# Side-chain swaps in a minibinder against a DUF4334 protein

An exposed phenylalanine marked the binding site, meeting both a helix and a strand of the starting binder. It belonged to the target, a DUF4334 domain-containing protein from Actinomycetes, and the binder was a 69-residue minibinder.

Target sequence: MCRALDKSGWYGKTFHSTMDAEPLICRAEDGTLFSDVELGGGKATLWNIEFRGEVTATMVYDGRAVFDHFKRLDDNTLMGIMNGRPELVLAGGEFFYFLLERV

Starting binder sequence: VTEEEYKNDPVLRLLGRAGPGAPADFRVIERAPPERRAAVAKALRELAAIREDSPEKLRAQLAKIRRLQ

Predicted starting complex, target first:
Amino acid sequence: MCRALDKSGWYGKTFHSTMDAEPLICRAEDGTLFSDVELGGGKATLWNIEFRGEVTATMVYDGRAVFDHFKRLDDNTLMGIMNGRPELVLAGGEFFYFLLERV
Amino acid sequence: VTEEEYKNDPVLRLLGRAGPGAPADFRVIERAPPERRAAVAKALRELAAIREDSPEKLRAQLAKIRRLQ
């Protein structure tokens, strides 16, 4: 899954509510943005989950054994780590880390 | 929700104060701004240290910090 993100034109994420998040907003070749529910296996939900002693906002994918932990760098910037089944989340044995900026 | 509840709830902080019907949109960025470089490095060490994998994998994760700069 994480390797496919480079080829997908992944743009970002949209969070409507705790029970309604779109993890893979992608940019099409014509420049339009769309939610690629096929790539992520659906949508996602948000939870406060303890991760190694810290409670973080954590996004759980609906259709894949994947969840993103978010560390807030400030009110407008997050660093995320994609966790879950190793075959889905590791590339060459490494976690996928990413930065998000609030639009 | 109280101001205290908001400040102490990571999900509420992520969603923000815009209220219902105003989604929180985030875009992926490839580089940390210079003023956030140290915070990104710290967060990566904290997250990577949770893994029990080898020191070589930890070094590789830290090298990605340069790419994010």
């Amino acid at each position: 899954m994480c390797r496919a993100l480079d080829k997908s034109g992944w743009y970002g994420k949209t969070f409507h509510s705790t029970m309604d998040a779109e993890p893979l907003i992608c940019r099409a070749e014509d420049g339009t943005l769309f939610s690629d529910v096929e790539l992520g296996g659906g949508k996602a939900t948000l939870w406060n989950i303890e991760f190694r002693g810290e409670v973080t906002a954590t996004m759980v994918y609906d259709g894949r054994a994947v969840f993103d932990h978010f560390k807030r760098l400030d009110d407008n910037t997050l660093m995320g780590i994609m966790n879950g089944r190793p075959e889905l989340v590791l590339a060459g044995g490494e976690f996928f880390y990413f930065l998000l900026e609030r639009v | 929700v109280t101001e205290e509840e908001y400040k102490n709830d990571p999900v509420l902080r992520l969603l923000g104060r815009a209220g219902p019907g105003a989604p929180a949109d985030f875009r992926v960025i490839e580089r940390a701004p210079p003023e956030r470089r140290a915070a990104v490095a710290k967060a990566l060490r904290e997250l990577a240290a949770i893994r029990e994998d080898s020191p070589e994998k930890l070094r590789a994760q830290l090298a990605k910090i340069r790419r994010l700069q």

All structures and binding effects here were model predictions, and experiments might show otherwise. Each design was made from, and compared with, the best one so far, called the reference. Swaps were carried forward only when their design became the reference.

## 1. V11R and E30N

The predicted outcome for V11R with E30N, against the starting design, was a gain. In binder helix 2, V11 had rested on target L46, W47, N48 and A57, whereas arginine found no stable partner. Loop residue 30, previously unengaged, now hydrogen-bonded to the backbone of target Y97 and L99 and touched F98. These bonds plausibly helped, although the pose shifted and neither swap was tested alone. This design became the reference.

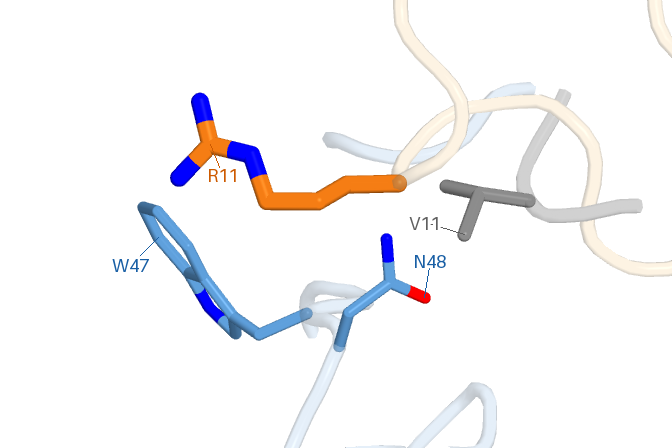
V11R near target W47 and N48, with the old binder laid onto the new pose, the old side chain gray, the new one orange and target residues blue. Dashes in these pictures mark polar contacts in a single prediction; the text follows the consensus of the predictions, so the two can differ.

## 2. A48G

Within the binder, A48G sharply decreased predicted affinity. The alanine, in helix 3, had sat against target M79 and Y97, with its backbone bonded to K71. The variant could not be placed reliably. Glycine probably both removed packing and loosened the helix.

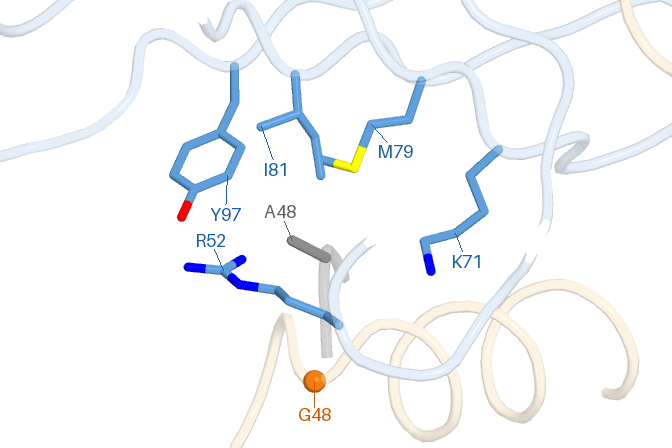
A48G, laid onto the earlier pose, near target K71, M79 and Y97.

## 3. R11V and R27V

The sequence containing R11V and R27V was predicted to bind about as tightly as the reference. V11 recovered the target patch around W47. On the binder strand, V27 kept the backbone pairing with target E101 but lost arginine's salt bridge to it and the contact with V103. The effects may have cancelled.

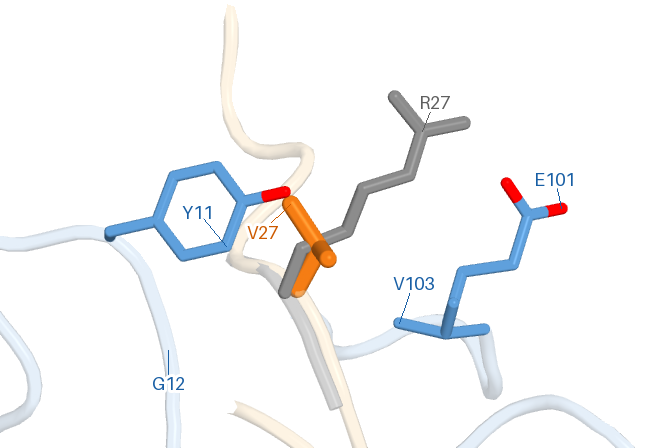
R27V beside target Y11, E101 and V103.

## 4. L44Q and E52Y

For L44Q with E52Y, the computed result was no real difference in affinity. In binder helix 3, Q44 still touched target M79 and Y97 but no longer L99. In the following loop, Y52 kept the hydrogen bonds to target E54 and R72 while its packing moved from R72 toward E54 and T56, apparently an even trade overall.

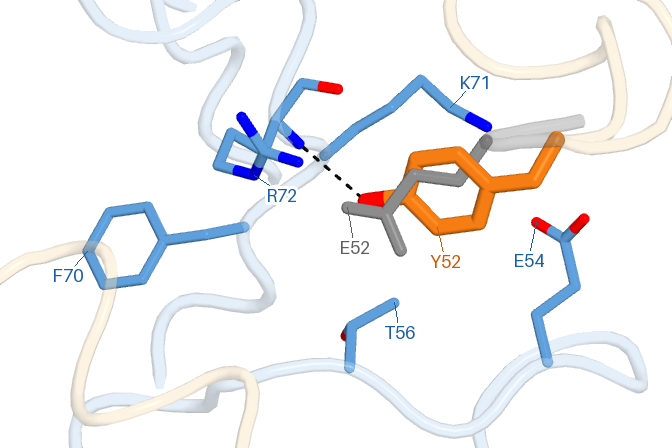
E52Y among target E54, T56, K71 and R72.

## 5. R11N, L15R and F26R

After R11N, L15R and F26R, predicted binding was reduced. Binder F26 had paired with the backbone of target K13 and set its ring among F15, L78 and L100, whereas R26 held no lasting contact. The pose changed, with binder R15 against target Y11 and E101, and binder N11 only grazing the surface. Putting a charge in place of that ring was a likely cause, though not an isolated one.

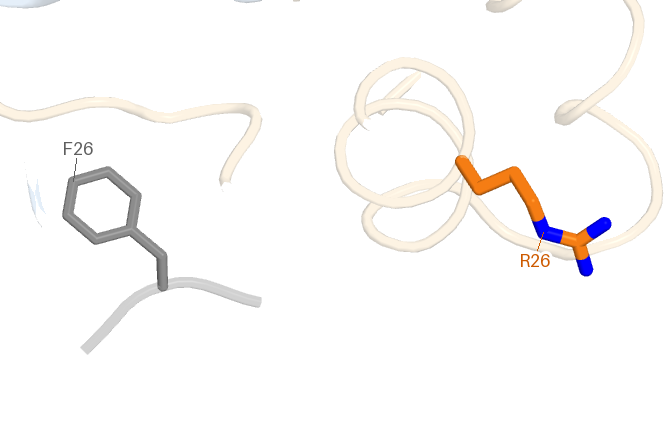
F26R, with the old binder laid onto the new pose and no target residue near enough to draw.

## 6. R45H

R45H weakened modelled binding. At this helix 3 position, both side chains lay against target Y97, so the local contacts did not explain the loss. Elsewhere, binder N30 lost its bond to the target Y97 backbone and binder E52 approached the like charge of target E54, suggesting an indirect cost.

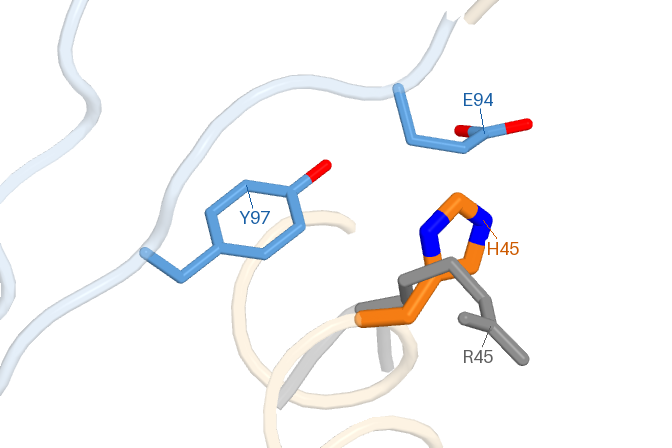
R45H beside target E94 and Y97.

## 7. A48L

The predicted outcome for A48L was a large loss against the reference. As with glycine, no dependable pose emerged. The branched, nonpolar leucine may not have fitted where alanine's methyl group met target M79 and Y97.

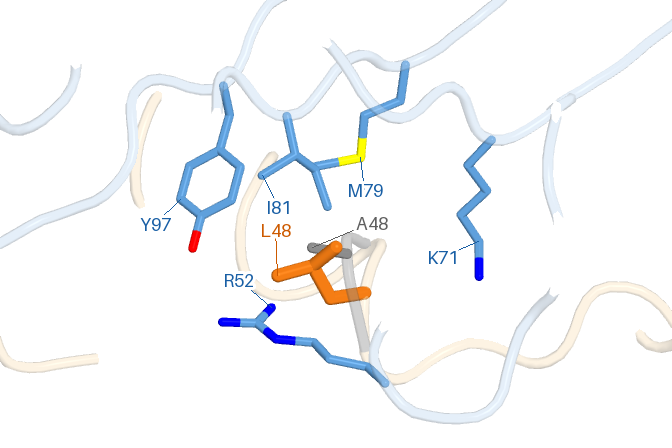
A48L near target K71, M79, I81 and Y97.

## 8. L44M

Within binder helix 3, L44M increased predicted affinity. Methionine kept leucine's contacts with target M79, Y97 and L99 and also reached F98. A long, flexible, nonpolar chain seemed to suit this patch, which the polar glutamine had covered less fully. Contacts also changed elsewhere, but the same changes had accompanied the neutral design 4. This design became the reference.

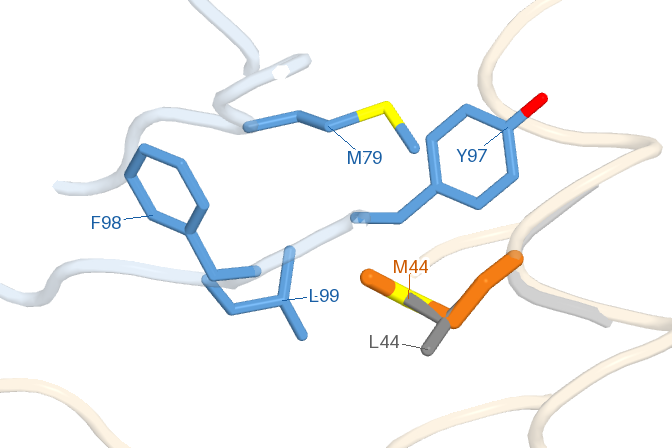
L44M against target M79, Y97, F98 and L99.

## 9. R17N, V28L and I50Y

The sequence containing R17N, V28L and I50Y was predicted to bind more loosely. Binder loop residue 17 lost its packing on target R102, along with a like-charge approach. On the strand, L28 exchanged packing on target Y11 for F98 and L100, while binder Y50 kept the backbone bond to target K71. The contacts did not single out a cause.

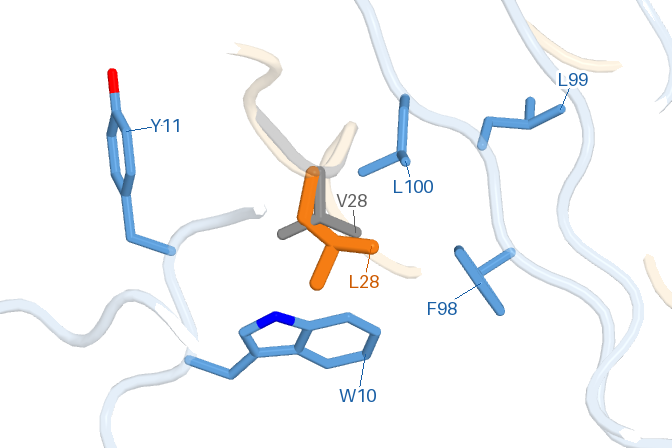
V28L among target W10, Y11, F98 and L100.

## 10. D9N, R11V and A48N

For D9N, R11V and A48N together, the computed result was a gain in affinity. Binder N9 retained the hydrogen bond to target N48, and binder V11 covered much of the patch that arginine had by then occupied. Binder residue 48 gave up packing on target M79 and Y97 and instead hydrogen-bonded to target R52 and Y97. These polar partners may explain why asparagine was accommodated where leucine was not, although the gain belonged to the swaps jointly. This design became the reference.

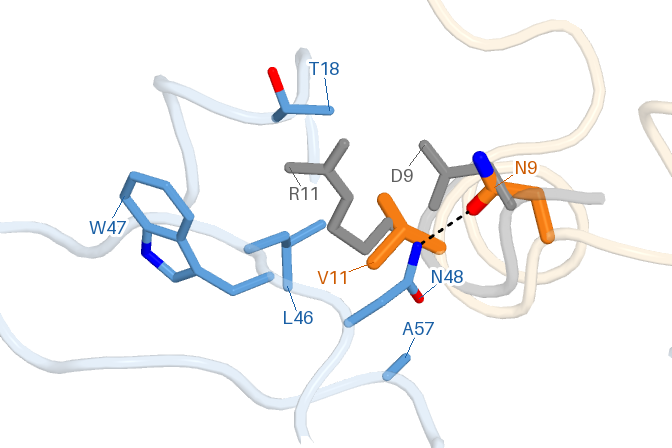
R11V and D9N near target L46, W47, N48 and A57.

## 11. D25S

After D25S, predicted binding was reduced. On the binder strand, serine preserved the hydrogen bond to target T14 and the backbone pairing with V103, but no longer packed against that valine. The shorter side chain probably covered the end of the target chain less well.

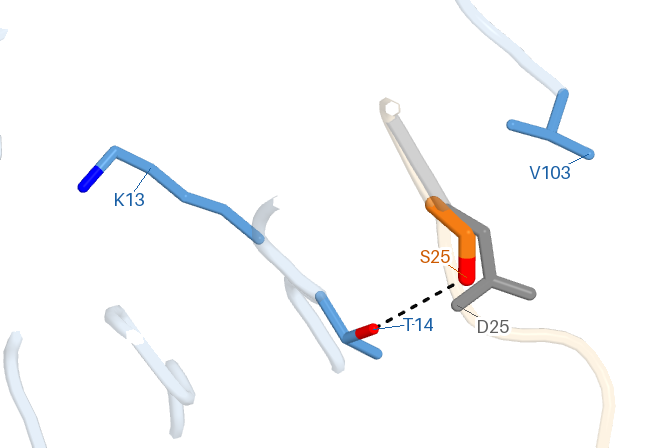
D25S beside target K13, T14 and V103.

## 12. A24M

A24M greatly weakened modelled binding. This strand position stayed paired with target F15, and methionine added contact with target R102. However, binder L14 lost its backbone bond to R102, and binder R13 lost its contacts with target R72 and D75. The added bulk seemed to disturb helix 2.

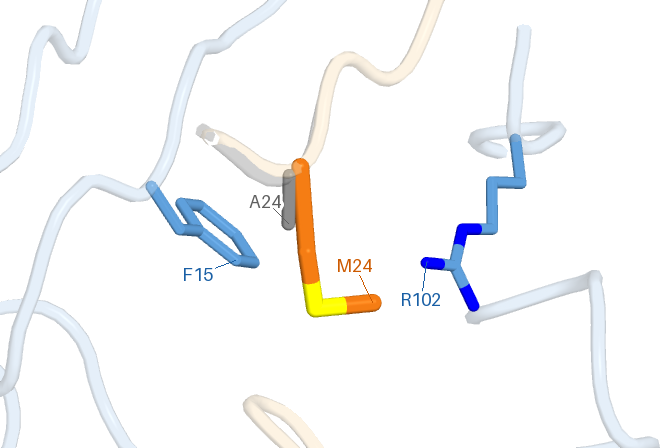
A24M beside target F15 and R102.

## 13. P23V, R45E and N48A

The predicted outcome for P23V, R45E and N48A was a large loss. At binder position 45, a salt bridge with target E94 became a meeting of negative charges. Binder A48 returned to packing on target M79 and Y97 without asparagine's side-chain hydrogen bonds, and loop residue V23 lost target T14. Repulsion was a plausible contributor, but its share was not separated.

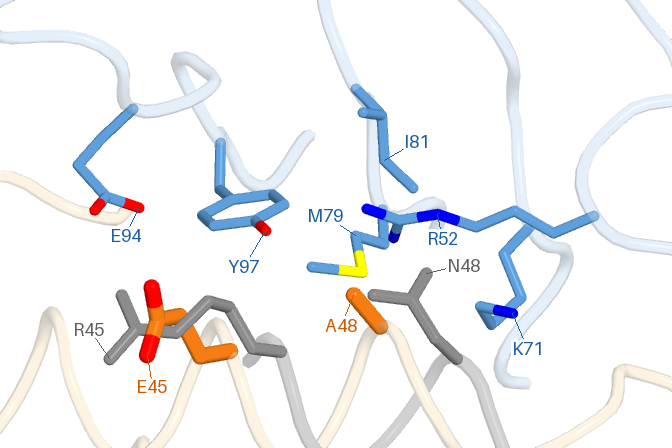
N48A and R45E near target R52, M79, E94 and Y97.

## 14. F26I and R27I

Within the binder strand, F26I with R27I sharply decreased predicted affinity. I27 took the former place of F26, paired with target K13 and against F15 and L100, while binder I26 moved to target V103. The strand had apparently slipped by one residue, leaving the hydrophobic site without its ring and target E101 without its bridge to position 27.

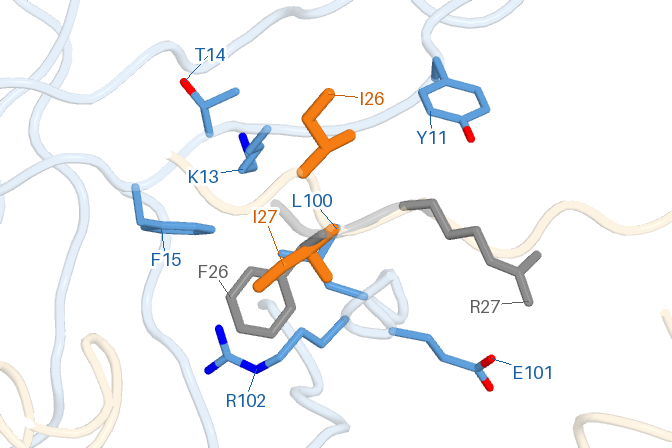
F26I and R27I among target K13, F15, L100 and E101.

## 15. L47F

The sequence containing L47F was predicted to bind far more loosely. Leucine had touched target L73 and M79, with its backbone bonded to K71. Phenylalanine lay against target K71, M79 and I81, and its backbone bond moved to R52. Binder N30 also lost its hold on target Y97, F98 and L99, suggesting that the ring displaced helix 3 and its surroundings.

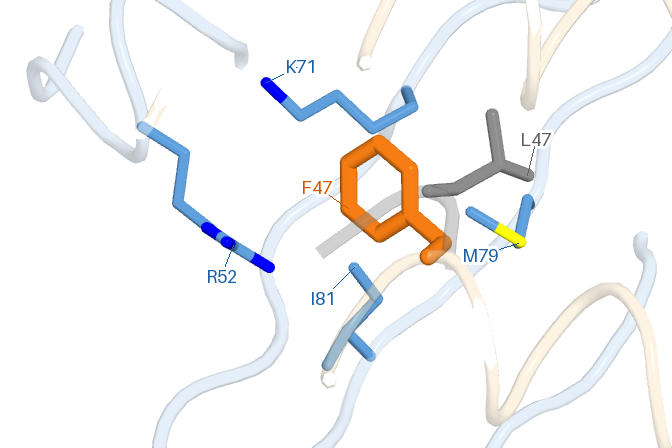
L47F near target R52, K71, M79 and I81, with the old binder laid onto the new pose.

## 16. R27K, R45K and R51L

For R27K, R45K and R51L, the computed result was a large loss in affinity. Binder K27 lost the salt bridge to target E101 and the contact with V103, whereas binder K45 kept its bridge to target E94. Loop residue 51 left target G53 and E54 for K71 and M79. Positive charge alone seemed not to reproduce arginine's contacts at position 27, though any of the swaps could have contributed.

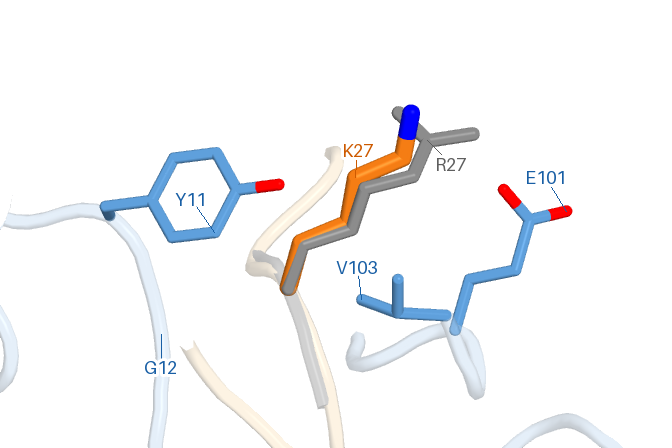
R27K beside target Y11, E101 and V103.

## 17. A18E and N30S

After A18E and N30S, predicted binding was greatly reduced. Binder loop residue A18 had only brushed target F15 and H16, and glutamate found no partner. Binder S30 kept the bond to the target L99 backbone but lost the one to Y97. Serine may have been too short to span both, although a cost from the new charge could not be excluded.

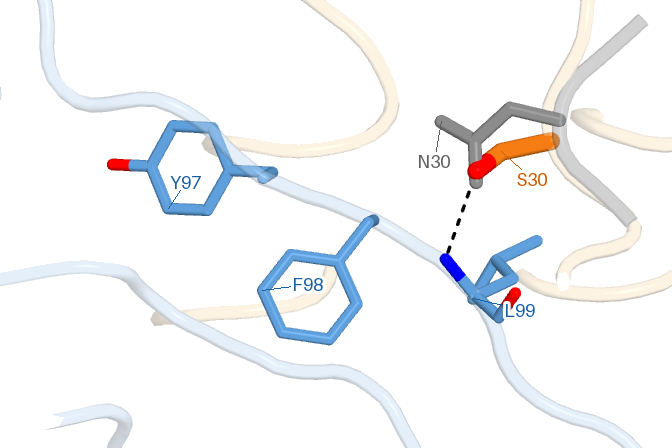
N30S beside target Y97, F98 and L99.

## 18. E52R

E52R greatly weakened modelled binding. The binder glutamate had formed a salt bridge with target R72, bonded to its backbone and touched T56 and K71, despite lying near the acidic E54. Arginine bridged to target E54 instead, gave up the other contacts and faced the like charge of R72. The new ion pair apparently could not repay the lost packing and hydrogen bonds.

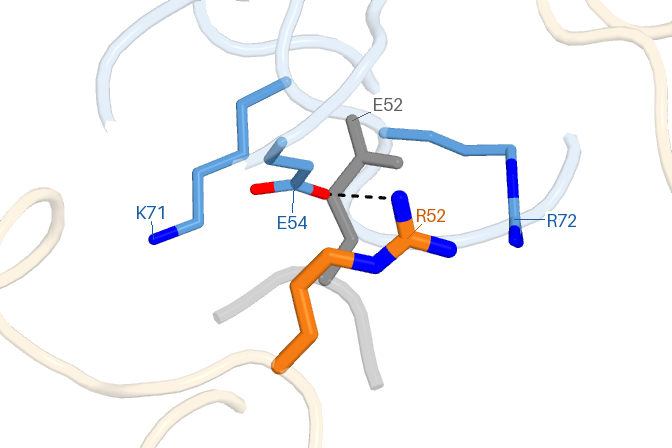
E52R near target E54, K71 and R72, with the old binder laid onto the new pose.

## The final design and what the predictions favored

Design 10 was the best overall and was predicted to bind far better than the start. It carried D9N, E30N, L44M and A48N, with position 11 restored to valine.

Final binder sequence: VTEEEYKNNPVLRLLGRAGPGAPADFRVINRAPPERRAAVAKAMRELNAIREDSPEKLRAQLAKIRRLQ

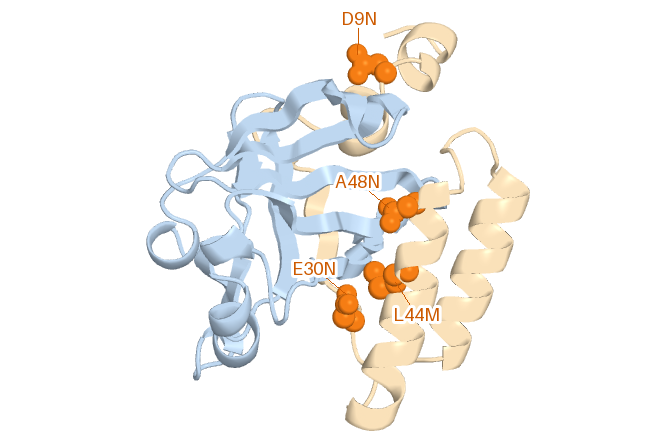
The final complex, with the target pale blue, the binder pale orange and side chains that differ from the start as orange spheres.

The predictions favored a binder strand paired with the target backbone, carrying a small A24, an aspartate at 25, an aromatic F26 against target F15 and L100, and an R27 reaching target E101. Nonpolar binder residues V11, L14 and L15 covered the neighboring surface, although position 11 also tolerated arginine. In helix 3, they favored a flexible M44 and an aliphatic L47 around target M79, and a positive residue 45 near target E94. Hydrogen-bonding asparagines at binder positions 30 and 48 appeared in improved designs, always alongside other swaps.

The predictions disfavored added bulk at binder positions 24 and 47, serine at 25, histidine at 45, glycine or leucine at 48, and arginine at 52. A new local contact tended not to pay when it cost established hydrogen bonds elsewhere in the interface.